Target, a GST N-terminal domain-containing protein: MGRSTEMVLYQAEWCSYCARVRKKMTDLLLDYKTVNVPYSHAERHEVKAASGQTSIPVLVDGDVVLDDDDDIIPYLERKYGAGAQAAS

Starting design, a 94-residue minibinder: PLEELRKRFEKLAEEEGDEEYKKYLEEVLEAAKDKEKAEKMSDKQAQQAAAEILFAMGVKPGEMSEEEKEEFLEKVKENMPEKMAEAVEEVLFS

Structure prediction before any mutation:
Amino acid sequence: MGRSTEMVLYQAEWCSYCARVRKKMTDLLLDYKTVNVPYSHAERHEVKAASGQTSIPVLVDGDVVLDDDDDIIPYLERKYGAGAQAAS
Amino acid sequence: PLEELRKRFEKLAEEEGDEEYKKYLEEVLEAAKDKEKAEKMSDKQAQQAAAEILFAMGVKPGEMSEEEKEEFLEKVKENMPEKMAEAVEEVLFS
């Protein structure tokens, strides 16, 4: 059963680093909305508004905004991984 | 191909009027021309730059035959550092 969240992932299918984030979210059974971005950074207005920059992936989870898969993946593990559940 | 990319980036920068975007396009162009600049990009940065190159060149992978993709990739391989060419290949054929 997927855990209900209101997370948004700005991503594209051609982006292998986005795929790493998507795999992590699937492994944790997290629900999320994807926003597919165009090739051109100039057209990524929503990404820039959310994160201050235009590279993908970008994760928005409430007040938390992360713009690097190397930051996103540990964040997801800390907040939603098995260790987090054991503490509650 | 590099001269055409430069011209298209210049037009895009003028049309958008965004100084941060203009600086980004200059960095992408330098990486397309210079092996040392390309090698300083992370693999993720190179992939993002490749997407911008495809956009600037009017390349739409979903509308191209495999032969058209191969022809474009050969031009990229002949004109750009290997790291950028590999990134372009990854995006083009993904």

The site took in the target's W14 to Y17, its stretch from Y39 to R44, and its K48, I56, D68 and D69. Binder helix 4 lay across this surface, presenting K44, Q47, Q48, A51, E52 and F55. Binder helix 2 met the region around target H41, and helix 6 met the region around target W14. All structures and binding outcomes described here were computed rather than measured. Every mutation was in the binder, and each design was built on and compared with the best design so far.

Q47H with E52I, both in helix 4, was predicted to bind worse than the starting design. Binder Q47 had rested against target W14, C15 and Y17 and hydrogen-bonded to S16, while binder E52 had hydrogen-bonded to target S40 and the H41 backbone. Isoleucine's side chain cannot make such bonds, and histidine has a different reach from glutamine. The variant could not be placed reliably on the target, so these explanations are inferences.

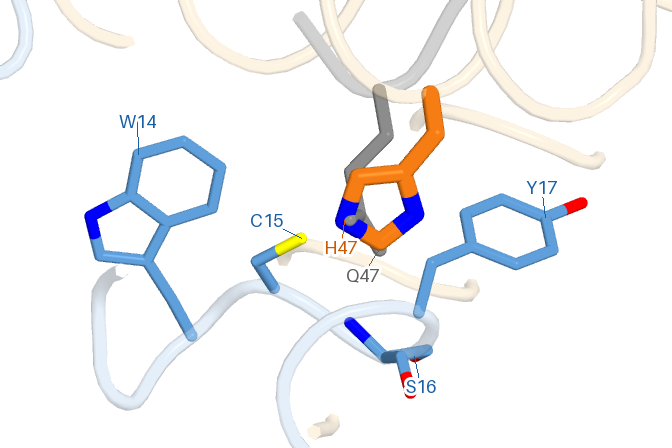
Q47H beside target W14, C15, S16 and Y17, with the old side chain gray, the new one orange and target residues blue. In every panel, a dashed line is a polar contact in that particular model; a bond that most other predictions lack is treated as absent in the text.

Predicted affinity decreased with Y21F and E52K. Binder Y21, in helix 2, had hydrogen-bonded to target S40 and lain against H41 and A42. Phenylalanine lacks its hydroxyl, and lysine at 52 replaced an acceptor with a positively charged donor, so the bonding around target S40 may have suffered. No dependable model of the complex emerged.

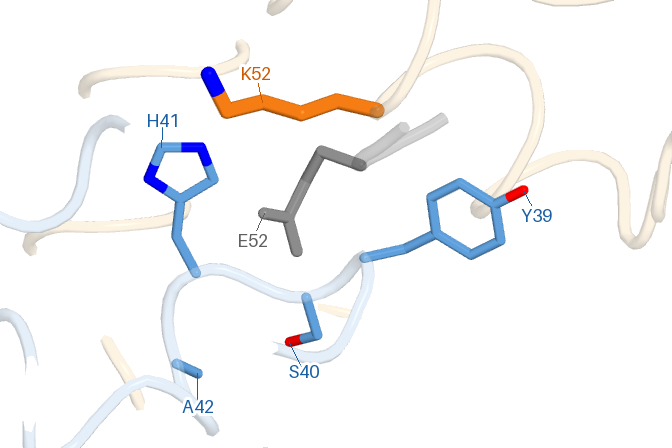
E52K with target Y39, S40, H41 and A42.

Y21L with E52T was predicted to bind more weakly. Its placement was uncertain, but both side chains are shorter than the originals and may have fallen short of target S40 and H41.

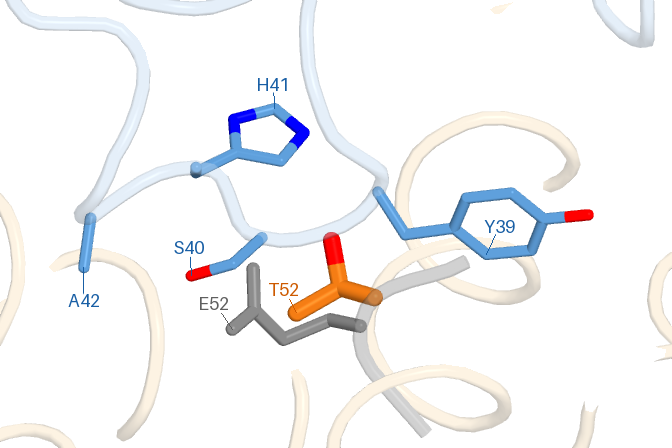
E52T near target Y39 to A42.

For F55M with E90L, predicted binding was weaker. The ring of binder F55 had covered target S40 and E43, and binder E90, in helix 6, had hydrogen-bonded to target S16. Losing either the ring or the polar group could have mattered, and there was no trustworthy pose to help tell them apart.

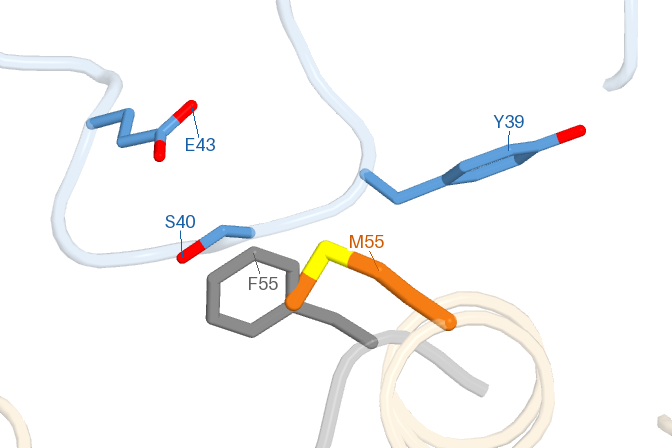
F55M beside target Y39, S40 and E43.

The pair E52Y and S94D was predicted to be damaging. Binder S94, the last residue of the chain, had leaned on target W14. Aspartate may have brought an unwelcome charge to that ring, and tyrosine may have been too bulky beside target S40 and H41, although the new contacts could not be established.

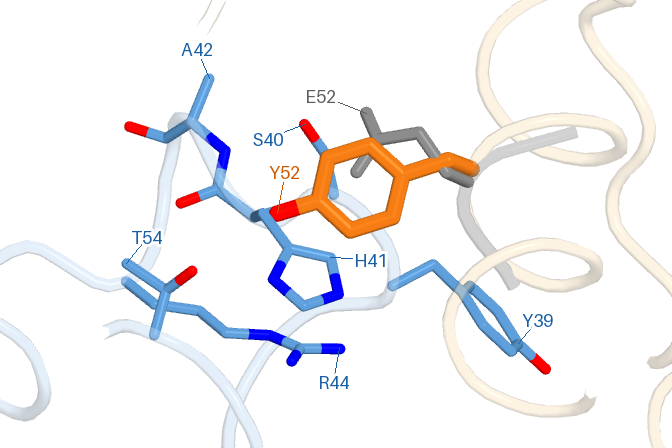
E52Y laid onto the earlier design's pose, with target Y39 to A42, R44 and T54.

A design carrying E52N and S94V was predicted to bind worse, and its pose was unresolved. Asparagine is polar but shorter than glutamate and uncharged. Every replacement of binder E52 had removed the carboxylate, which suggests that this group suited target S40 and the H41 backbone, but each had come with a second mutation.

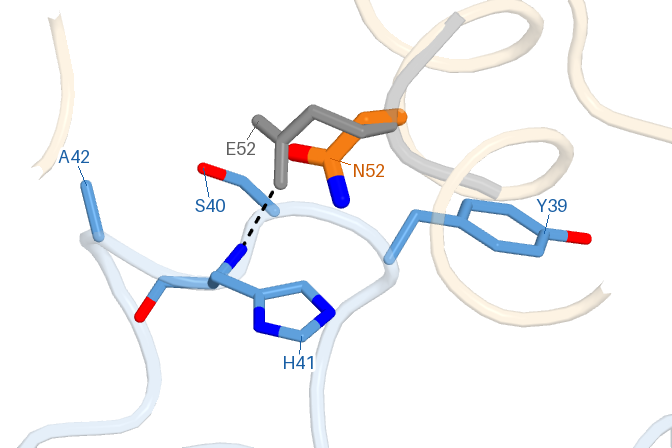
E52N with target Y39, S40, H41 and A42.

Q47A with Q48K decreased predicted affinity. Binder Q48 had hydrogen-bonded to target R44 and the I56 backbone. No reliable complex was obtained, but lysine would probably be repelled by that arginine, and alanine at 47 has no polar group to offer target S16.

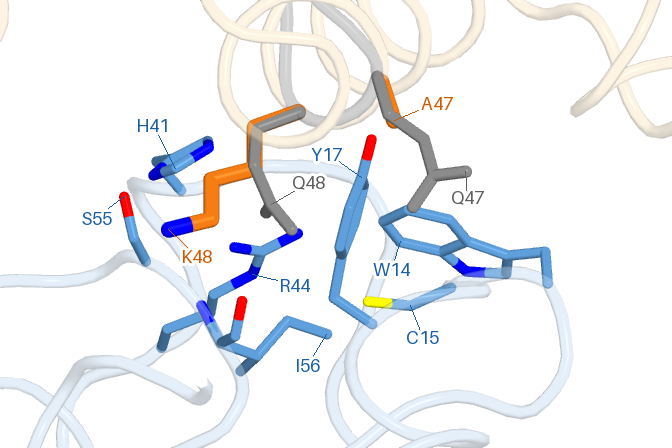
Q48K and Q47A laid onto the earlier design's pose, among target W14, C15, Y17, H41, R44, S55 and I56.

Predicted binding was weaker with Q47Y and E90D. Both original side chains had hydrogen-bonded to target S16. A large ring at 47 and a shorter acid at 90 may have upset that geometry, though the modelled placement was too doubtful to show it.

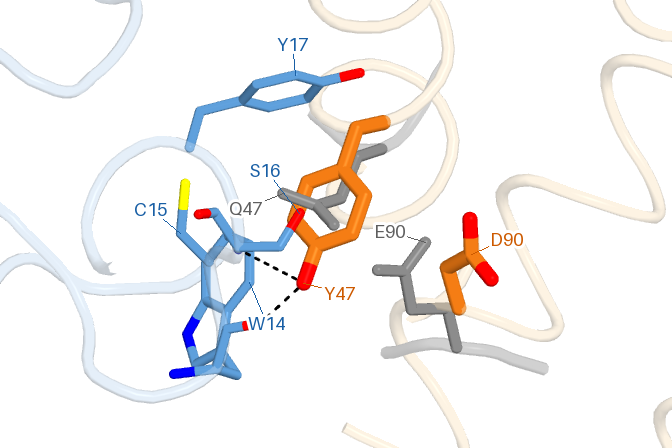
Q47Y and E90D beside target W14 to Y17.

A51D, on its own, was predicted to be damaging. The methyl group of binder A51 had been tucked between helix 4 and target W14 and Y39. The variant had no convincing pose, but the likely cost was forcing a larger, charged group against aromatic rings, where it would have to shed water.

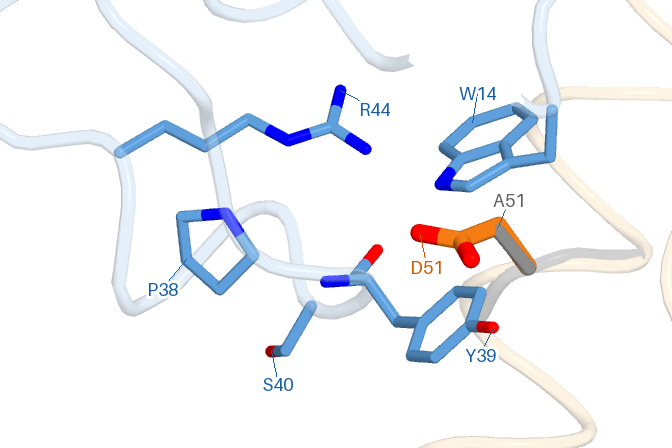
A51D laid onto the earlier design's pose, with target W14, P38, Y39, S40 and R44.

D43A was predicted to be tolerated, with binding about unchanged. This helix 4 position only grazed target Y17 as either aspartate or alanine, so it apparently contributed little. The mutation was not kept, and the starting design remained the best design so far.

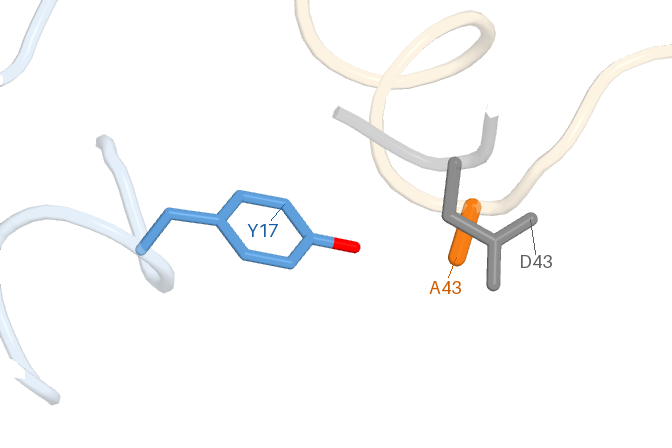
D43A next to target Y17.

Q47T with Q48W was predicted to bind more weakly. Threonine may have been too short to reach target S16, and tryptophan lacks the oxygen with which glutamine could accept a bond from target R44. Where the new side chains sat remained uncertain.

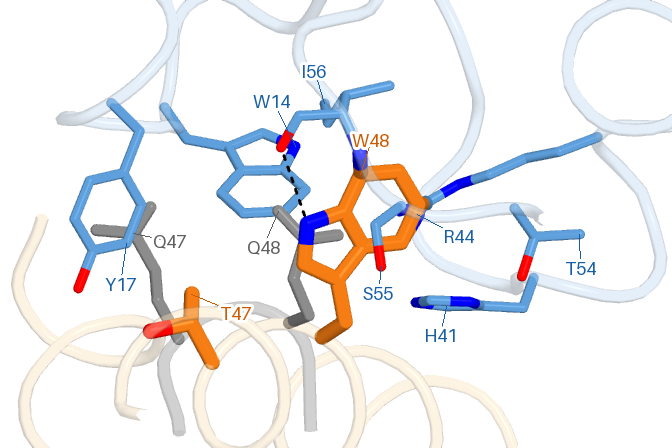
Q48W and Q47T among target W14, Y17, H41, R44 and T54 to I56.

Q48E with E90Q was predicted to bind far more tightly. Binder E48 kept the hydrogen bond to the target's I56 backbone and turned the link with R44 into a salt bridge. It also hydrogen-bonded to target H41 and settled against H41 and S55. Binder Q90 bonded to the target's W14 backbone in place of S16, while binder Q47 lost its packing against target W14 and C15. Glutamate has nearly the shape of glutamine and complements arginine's charge, which plausibly explains the gain, but neither mutation was tested alone here. Both were carried forward.

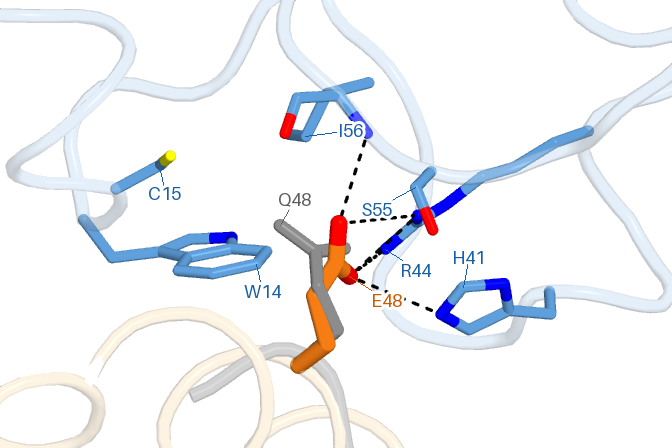
Q48E with target W14, C15, H41, R44, S55 and I56.

With F55H, predicted affinity increased. Binder F55 had lain against target S40 and E43, whereas H55 lay against Y39 and S40, and neighbouring binder L54 also came into contact with target Y39. The smaller, more polar ring may have suited this partly polar patch and let helix 4 fit more closely against the tyrosine. H55 joined the best design so far.

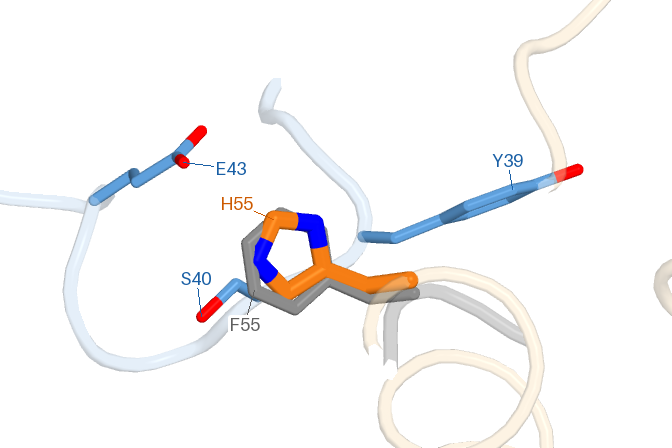
F55H beside target Y39, S40 and E43.

E16P with Q90E was predicted to bind worse. Binder E16, in helix 1, had touched target A42, but proline made no lasting contact and tends to disrupt helices. Returning to glutamate at 90 lost the bond to the target's W14 backbone and left only a glancing contact with S16. Either mutation could have been responsible, and neither was kept.

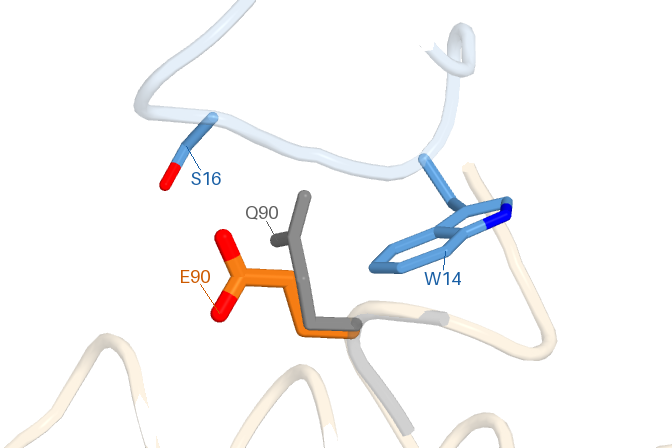
Q90E near target W14 and S16.

The combination of Y24F and K77R was predicted to be advantageous. Binder F24, in helix 2, stayed against target H41 without the hydrogen bond that tyrosine had made. Binder D18 regained a salt bridge to target K48, and binder Y21 regained its packing against target H41, both contacts seen in the starting design. Position 77, in helix 5, had no consistent contact with the target as lysine or arginine. Both mutations were carried forward.

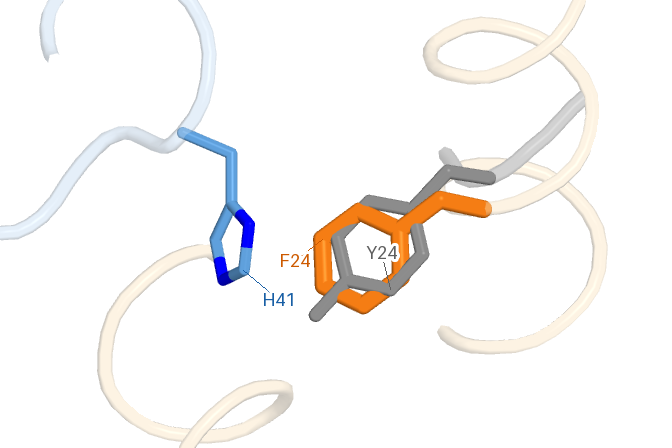
Y24F against target H41.

F24Y, which restored the hydroxyl while keeping R77, made predicted binding far weaker. Binder Y24 lay against target H41 without hydrogen-bonding to it, and the contacts of binder D18 with target K48 and binder Y21 with target H41 disappeared. This isolated position 24 and showed that phenylalanine was favored in this background. The hydroxyl may have nudged helix 2 and the preceding loop out of position. However, the starting design had made those contacts with tyrosine present, so that explanation is incomplete.

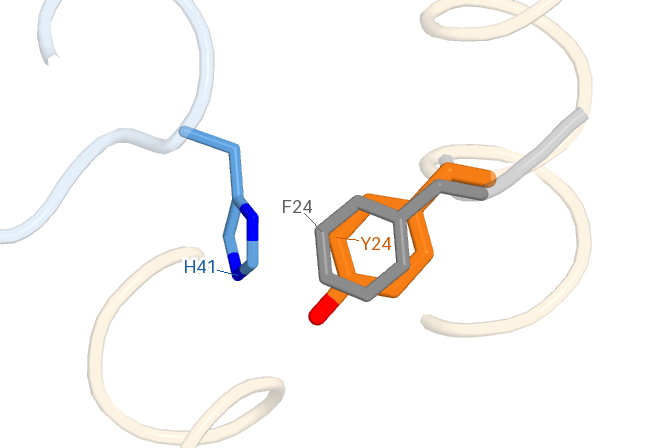
F24Y against target H41.

The best design overall carried Y24F, Q48E, F55H, K77R and E90Q. It was predicted to bind far better than the starting design, with a confidently modelled interface.

Final sequence: PLEELRKRFEKLAEEEGDEEYKKFLEEVLEAAKDKEKAEKMSDKQAQEAAAEILHAMGVKPGEMSEEEKEEFLEKVRENMPEKMAEAVEQVLFS

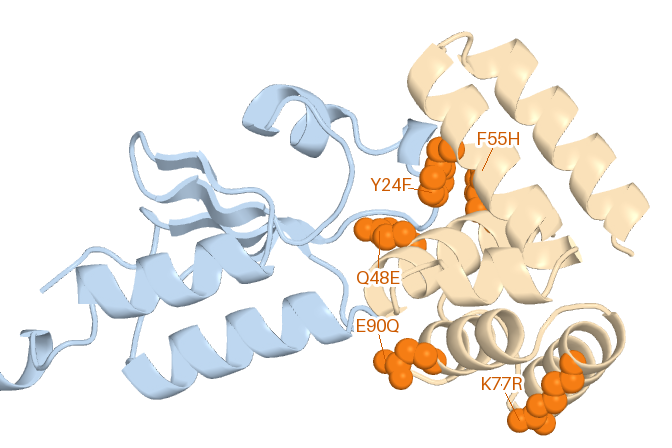
The whole final complex, with the target pale blue, the binder pale orange and side chains that differ from the start shown as orange spheres.

The predictions favored a binder whose helix 4 carried the interface with well-matched polar groups: glutamine at 47 for target S16, glutamate at 48 for target R44, H41 and the I56 backbone, and glutamate at 52 for target S40 and the H41 backbone. In helix 6 they favored glutamine at 90, which bonded to target S16 and the W14 backbone in the final model. All these preferences rested on paired mutations. Single mutations supported a small, nonpolar alanine at 51 against target W14 and Y39, histidine at 55 beside target S40, and phenylalanine at 24 against target H41. Binder Y21 also stayed beside target S40 to A42. The salt bridges of binder K44 with target D68 and D69 and of binder D18 with target K48 were present too, as was binder V91 against target W14 and Y39, but these positions were never varied.

The predictions argued against aspartate at binder position 51 and, in the final background, tyrosine at 24. With less certainty, they also disfavored a positive or bulky residue at 48, proline at 16, and replacement of Q47 or E52.